A tryptophan on a loop between two strands is the most distinctive residue of this site, which continues along a helical surface rich in arginine. The target was a winged helix-turn-helix domain-containing protein from Myxococcus xanthus, and the binder was a helical miniprotein of 91 residues. All complexes described here were modelled, so the binding outcomes are predictions, not measurements.

Target sequence: MRARLRRPTMQKPDAVVALGPLRIDLQAREVRVHDQVVELTRVEFALLAALARRPREAVTRQWLVEHVMDPEREGTERTLDVHVSRLRRKLGAQHGVETVWGVGYRLVPGDGS

Starting binder: HPSRKEERLRRFFQIARRFYRRMRRLMANASPRLRRIAEEAFGNIFTSHYILLEEIEDEEEGEEEEEEIEQLFKATLDELLEQAKRRVRAQ

Predicted starting complex, target first:
Amino acid sequence: MRARLRRPTMQKPDAVVALGPLRIDLQAREVRVHDQVVELTRVEFALLAALARRPREAVTRQWLVEHVMDPEREGTERTLDVHVSRLRRKLGAQHGVETVWGVGYRLVPGDGS
Amino acid sequence: HPSRKEERLRRFFQIARRFYRRMRRLMANASPRLRRIAEEAFGNIFTSHYILLEEIEDEEEGEEEEEEIEQLFKATLDELLEQAKRRVRAQ
Repeated sequence: MRARLRRPTMQKPDAVVALGPLRIDLQAREVRVHDQVVELTRVEFALLAALARRPREAVTRQWLVEHVMDPEREGTERTLDVHVSRLRRKLGAQHGVETVWGVGYRLVPGDGS
Repeated sequence: HPSRKEERLRRFFQIARRFYRRMRRLMANASPRLRRIAEEAFGNIFTSHYILLEEIEDEEEGEEEEEEIEQLFKATLDELLEQAKRRVRAQ
């Protein structure tokens, strides 16, 4: 019985993702760029959080539509791209949200680090 | 005034048209599948930024917002072109 191996640490390094100037606190649901809080809508934060759970790894457009988008409102891939564009604009020039052509999106350090 | 909105959209379409022509030339020797992927990506970028421009309040303060969106549009299109160049070269 090794259930204790599943406990997260109290330090919670997995709760805060740091990529270049971007800091994402997944538990507090707070986003900072260059130490300034950025106000995101629920969908925008969910998009960023989904990408932040596996940094540098591509997440397909289909997966994002199915797991992040509100299926009652829209749920098309076109609507996803609008939310990504809004997210990029709010995060600024060093947003780190890369398009992976023919696949989807990924989050990388926006400052090239 | 409507003339400011018309000028904003005219400029947006000119940027889009210029990039689309560049993409078509770059993709001239690409496979039909690769060309289709590029066309879809361009369309998605076009539509998403068109919607951002339509959200601008038609006030004098919208000029800075318009410049931000156009700069993002150009940067995103440049990203598409760079990825297309790599895919054509690897083809």

At the start, the binder surrounded the target's Trp101 with Met27 from helix 1, Leu34, Ile37 and Ala38 from helix 2, and Leu80, Gln83, Ala84 and Arg87 from helix 3. Other stretches of helices 2 and 3 lay against the target between Arg78 and Arg89.

The first mutant was Ile51Thr, in helix 2, where the isoleucine had packed against the target's Val82. The modelled interface improved greatly, and this became the best design so far. The binder shifted, bringing Thr51 against the target's Thr79 and Asn44 against its Arg61, while binder Ser48 exchanged a hydrogen bond to Ser85 for one to the backbone of Val82. The smaller, more polar side chain probably suited this new seating.

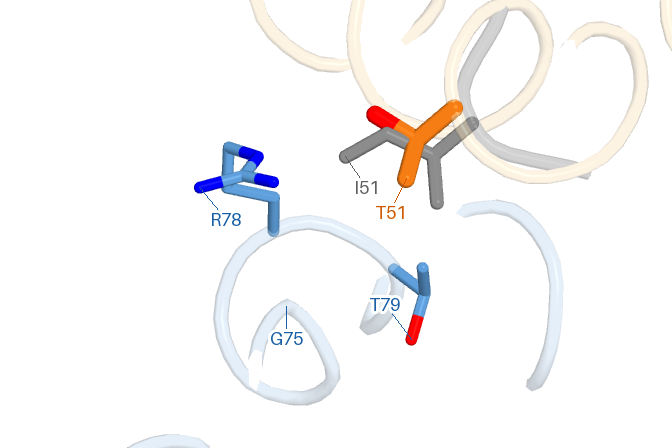
Ile51Thr near the target's Arg78 and Thr79, with the old binder laid onto the new pose, the old side chain in gray, the new one in orange and target residues in blue. These views use one predicted model apiece and draw its polar contacts as dashes; the text follows the consensus of the predictions, so the two can differ.

Glu68Asp shortened a helix 3 side chain that now formed a salt bridge with the target's Arg86. The predicted interface deteriorated sharply, and the mutation was dropped. The binder could not be placed reliably. Aspartate keeps the charge, so the missing methylene suggests that reach mattered.

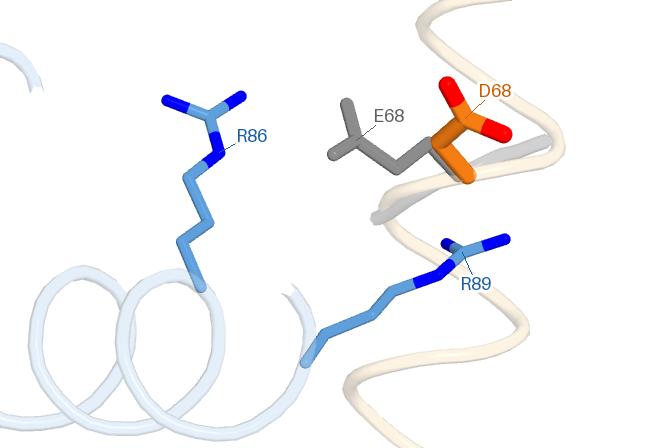
Glu68Asp, laid onto the earlier pose, with the target's Arg86 and Arg89.

In Ile37Leu, the original helix 2 residue rested on the target's Trp101 and Gly102. The modelled interface improved, and the leucine was kept. It touched only Trp101, but binder Leu34 regained its contact with that ring and Gln83 its hydrogen bond to the target's Thr99 backbone. Moving the branch point away from the main chain may have let the surrounding residues settle better.

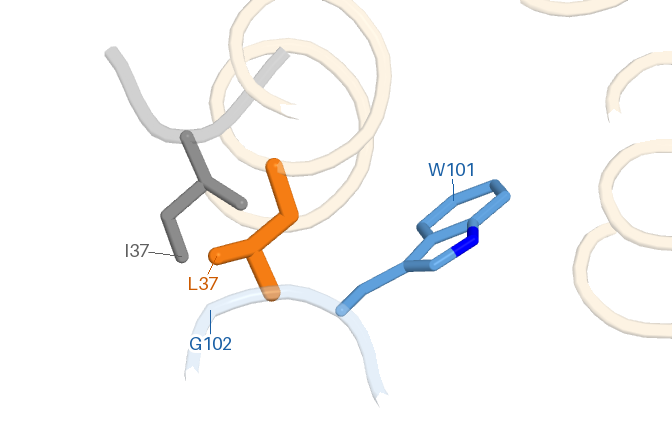
Ile37Leu beside the target's Trp101 and Gly102.

Leu72Ser replaced a helix 3 leucine that lay across the target's Ser85, Arg86 and Arg89. A large deterioration followed in the model, so the leucine stayed. Serine contacted Val82 instead, and binder Asn44 and Thr47 lost their hold on the target's Arg61 and Arg78. Arginine has a nonpolar stem, which leucine can presumably cover and serine cannot.

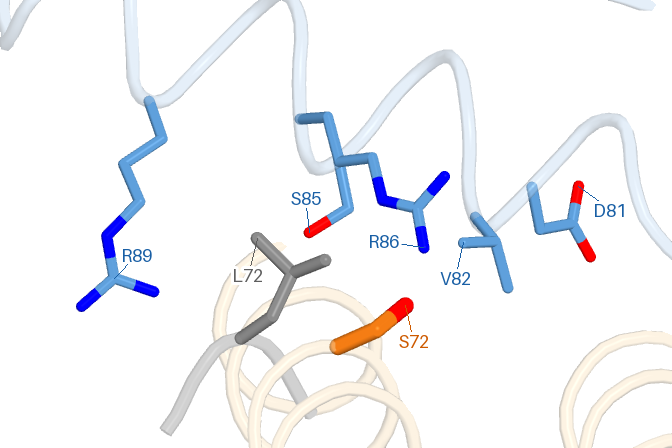
Leu72Ser with the target's Val82, Ser85, Arg86 and Arg89.

Leu52Tyr put an aromatic ring in helix 2 where leucine had packed on the target's Val82. The modelled interface deteriorated severely, and the mutant was discarded. No dependable binding arrangement emerged, perhaps because a rigid ring with a polar tip fits this spot less well than a branched aliphatic group.

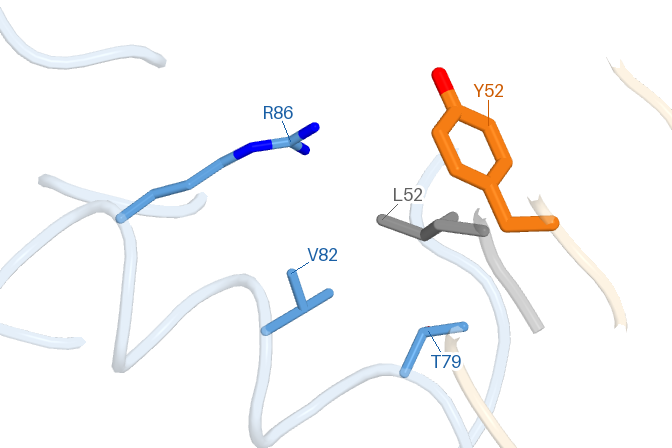
Leu52Tyr, laid onto the earlier pose, near the target's Thr79, Val82 and Arg86.

Glu79Met/Leu80Ala changed adjacent residues in helix 3. The glutamate had made a salt bridge to the target's Arg88 and a hydrogen bond to His95, and the leucine had packed on Trp101. The pair was rejected after the predicted interface deteriorated greatly. The model left the binder's position uncertain, and either the lost charge or the thinner cover on the tryptophan could have been responsible.

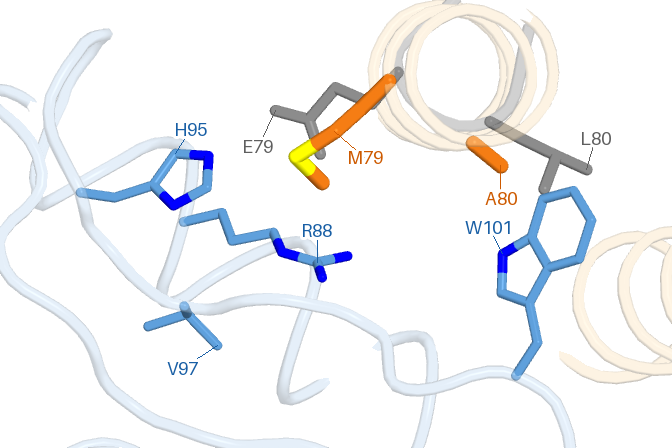
Glu79Met/Leu80Ala, laid onto the earlier pose, with the target's Arg88, His95 and Trp101.

Glu79Lys/Arg87Ile reversed the charge of that same glutamate and replaced a helix 3 arginine lying against the target's Trp101. Here too the modelled interface deteriorated sharply, and neither mutation was kept. Ile87 still met the tryptophan, but Lys79 only grazed the target's Ala93 and His95, and the binder shifted. Repulsion from the target's Arg88 is plausible, although the two mutations were not separated.

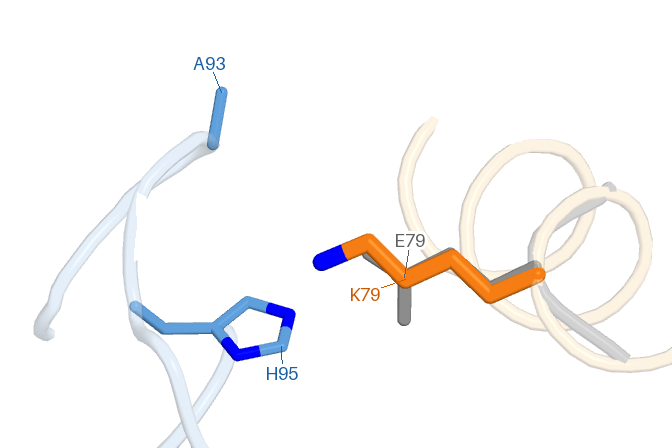
Glu79Lys near the target's Ala93 and His95, with the old binder laid onto the new pose.

Thr51Val exchanged a hydroxyl for a methyl on the residue touching the target's Thr79. The predicted interface deteriorated a great deal, and threonine remained. Valine made no lasting contact, and the backbone hydrogen bond between binder Ser48 and target Arg78 disappeared. Since both valine and isoleucine fared worse than threonine, the hydroxyl seems to matter, though no hydrogen bond from it to the target explained why.

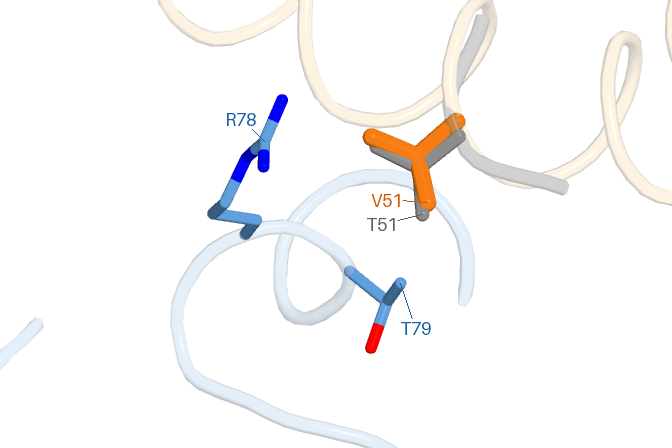
Thr51Val beside the target's Arg78 and Thr79.

Leu72Gln placed a longer polar residue at the position covering the target's Ser85, Arg86 and Arg89. The result was a major deterioration of the modelled interface, and it was set aside. Glutamine packed on the target's Arg88 instead, and binder Ser48 lost contacts with Arg78 and Thr79. Together with the serine result, this suggests a need for nonpolar bulk.

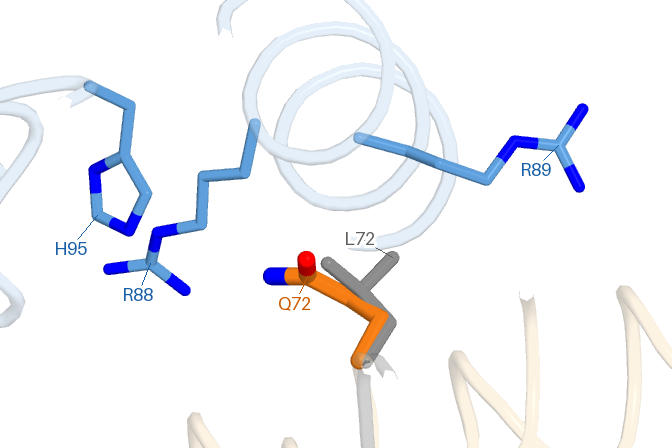
Leu72Gln near the target's Arg88, Arg89 and His95, with the old binder laid onto the new pose.

Asn44Val/Ser48Thr introduced two β-branched residues into helix 2. Asn44 had leaned on the target's Arg61, while Ser48 had a backbone hydrogen bond to Arg78 and nestled against Thr79, Asp81 and Val82. The modelled interface deteriorated, and the pair was not retained. The binder moved, leaving Val44 on the target's Asp81 and Thr48 on Asp81 and Val82, and pulling Leu37 off Trp101. Crowding at position 48 is one possible cause, but the valine may also have contributed.

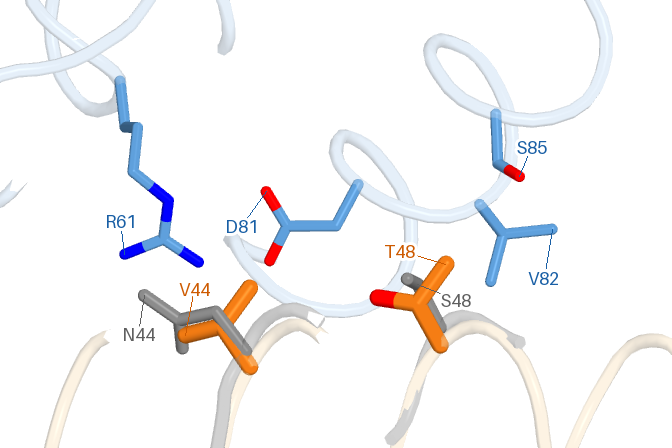
Asn44Val/Ser48Thr with the target's Arg61, Asp81, Val82 and Ser85, the old binder laid onto the new pose.

Ser48Trp changed only that serine, tucked against the target from Arg78 to Val82. The predicted interface deteriorated drastically, so serine was retained. No convincing complex formed in the model, most likely because an indole cannot fit where the two backbones approach so closely.

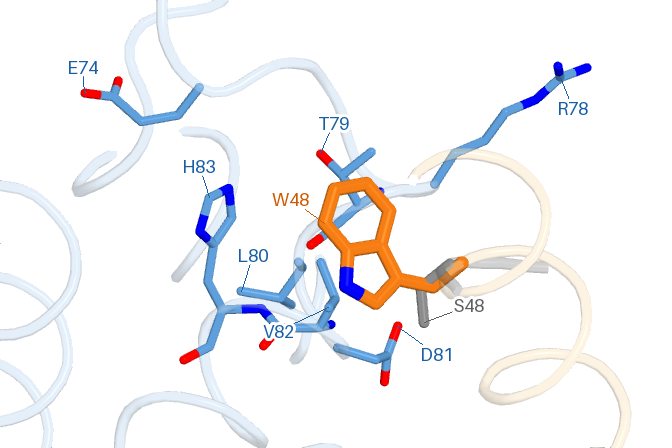
Ser48Trp, laid onto the earlier pose, among target residues including Arg78, Thr79, Asp81 and Val82.

Ala41Glu/Arg87Lys altered a helix 2 alanine that just brushed the target's Trp101 and the helix 3 arginine that packed against it. The modelled interface improved, making this the best design so far. Glu41 formed a salt bridge with the target's Arg61, lay along Trp101 and hydrogen-bonded to the Gly102 backbone. Lys87 kept the tryptophan contact, and binder Ser48 gained hydrogen bonds to the target's main chain. The glutamate offers the more obvious explanation, but neither mutation was tested alone.

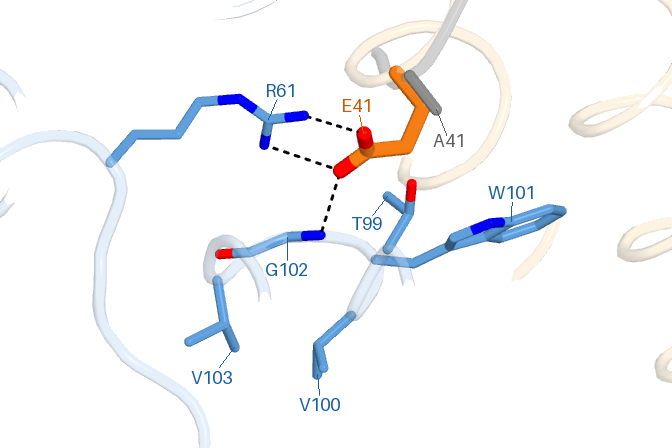
Ala41Glu with the target's Arg61, Trp101 and Gly102.

Arg25Glu reversed a charge in helix 1, at a residue with no persistent target contact. The predicted interface was essentially unchanged, and the mutation was not adopted. Binder Met27 came to touch the target's Trp101, but Glu25 itself stayed clear, probably too distant for its charge to matter.

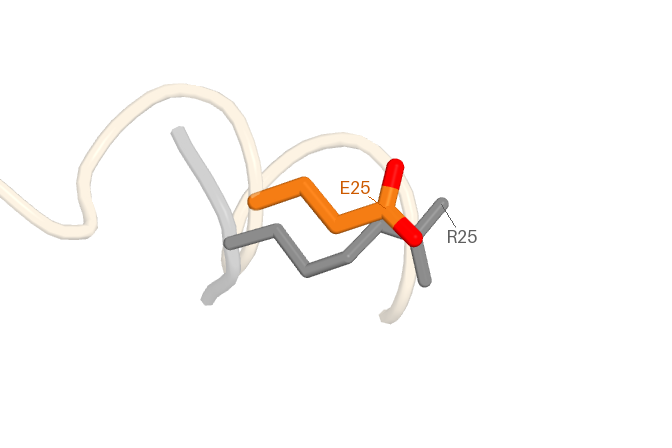
Arg25Glu, with no target residue near enough to be drawn.

Leu37Phe/Ala84Lys enlarged two residues, in helices 2 and 3, that both packed on the target's Trp101. The modelled interface deteriorated heavily, and both were discarded. The binder had no well-defined placement. Either side chain might have overfilled the space around the ring.

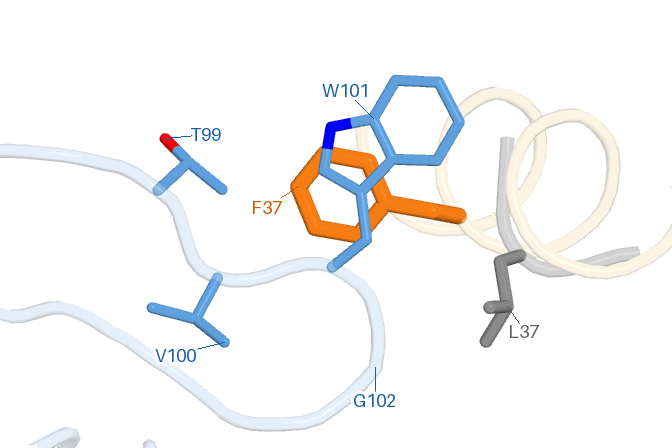
Leu37Phe, laid onto the earlier pose, near the target's Thr99, Trp101 and Gly102.

Thr47Ile made a helix 2 residue resting on the target's Arg78 more hydrophobic. The modelled interface held about level, so threonine stayed. Isoleucine packed on the same arginine, suggesting that either β-branched side chain could serve.

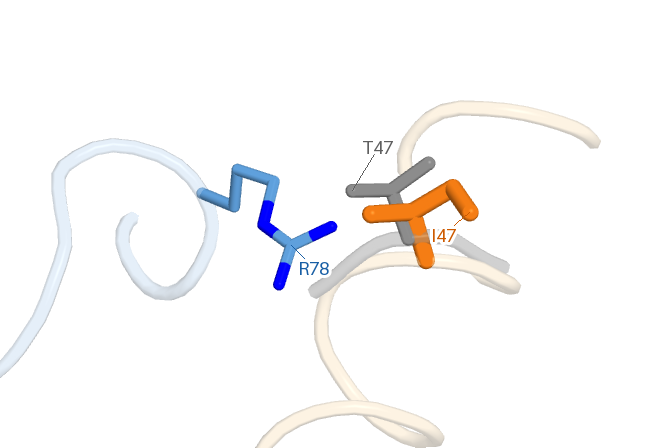
Thr47Ile against the target's Arg78.

Leu34Val/Glu68Gln shortened a helix 2 leucine on the target's Trp101 and neutralized the glutamate paired with Arg86. A steep deterioration of the predicted interface ruled the mutant out. Val34 scarcely reached the tryptophan, Gln68 only skimmed the target's Arg89, and the binder shifted, costing Ser48 hydrogen bonds. Both changes plausibly hurt, in unknown proportions.

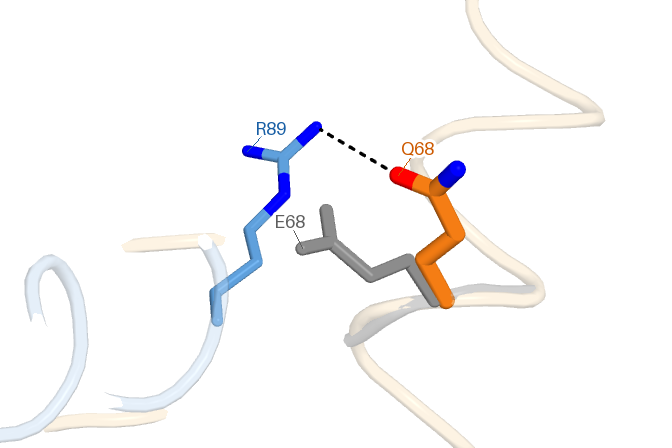
Glu68Gln near the target's Arg89, with the old binder laid onto the new pose.

Leu52His replaced the leucine that by now touched both Thr79 and Val82 of the target. The modelled interface deteriorated greatly, and leucine was kept. As with tyrosine, no reliable placement was found, again suggesting that a polar ring is a poor partner for the target's valine.

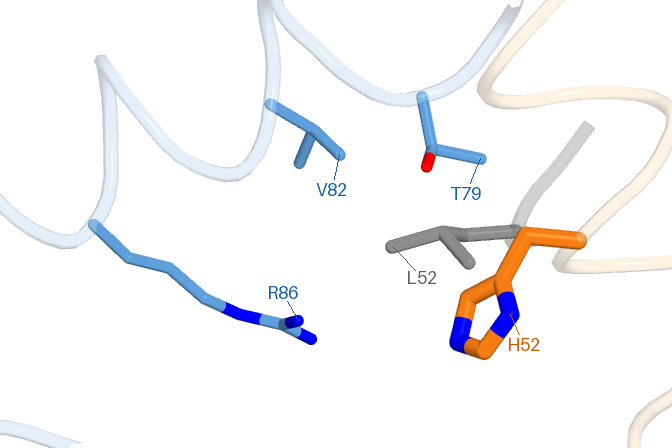
Leu52His, laid onto the earlier pose, with the target's Thr79, Val82 and Arg86.

Ile69Leu changed a helix 3 residue in glancing contact with the target's Arg86. Little changed in the quality of the predicted interface, and the mutation was not carried forward. Leucine only brushed the target's Val82, consistent with a peripheral role. Binder Ser48 lost some hydrogen bonds, and the contacts do not explain why this cost so little.

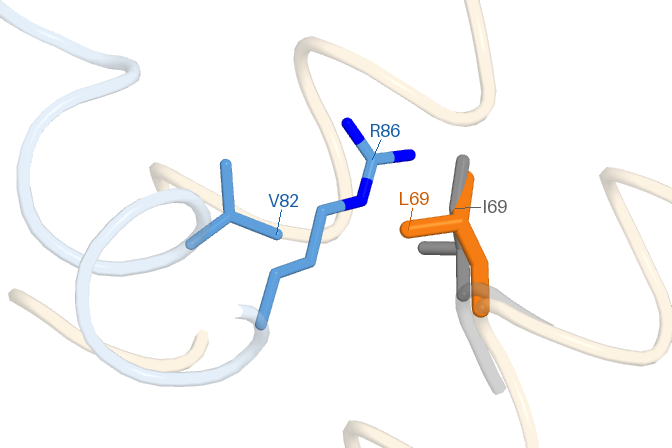
Ile69Leu near the target's Val82 and Arg86.

Leu52Lys/Glu68Gly removed both the leucine on the target's Thr79 and Val82 and the glutamate bridging to Arg86. The modelled interface deteriorated severely, and the mutant was dropped. The binder again lacked a trustworthy position. Lysine brought positive charge toward an arginine-rich surface, while glycine gave up the salt bridge and may have weakened helix 3, so either could account for the result.

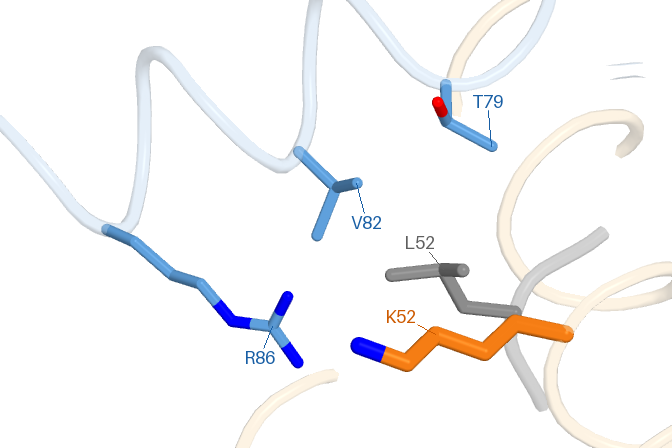
Leu52Lys, laid onto the earlier pose, with the target's Thr79, Val82 and Arg86.

The best design overall carried Ile37Leu/Ala41Glu/Ile51Thr/Arg87Lys. Its interface was modelled with confidence and was predicted to be greatly improved over the start.

Final binder: HPSRKEERLRRFFQIARRFYRRMRRLMANASPRLRRLAEEEFGNIFTSHYTLLEEIEDEEEGEEEEEEIEQLFKATLDELLEQAKRKVRAQ

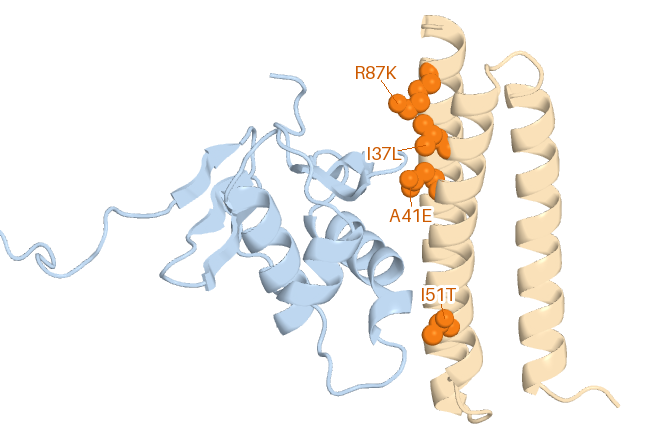
The final complex, with the target in pale blue, the binder in pale orange and the side chains that differ from the start as orange spheres.

The predictions favored a snug, largely aliphatic enclosure for the target's Trp101, built from binder Leu34, Leu37, Ala38, Leu80, Ala84 and the stem of Lys87, with Gln83 adding hydrogen bonds. Mutants that shrank or markedly enlarged its nonpolar lining fared poorly, though each carried two mutations. Against the target's helical surface, the models preferred a small serine at binder position 48, threonine at 51, and leucines at 52 and 72, while positions 47 and 69 tolerated conservative changes.

The target's arginines appeared best served by glutamates, at binder position 41 for Arg61 and at 68 for Arg86, where even aspartate did not suffice. Keeping binder Glu79 was also favored, on evidence from double mutants only. The changes predicted to be worth avoiding were bulk at 48, a purely hydrophobic residue at 51, polar or charged replacements at 52 and 72, and any shortening or neutralizing of the glutamate at 68.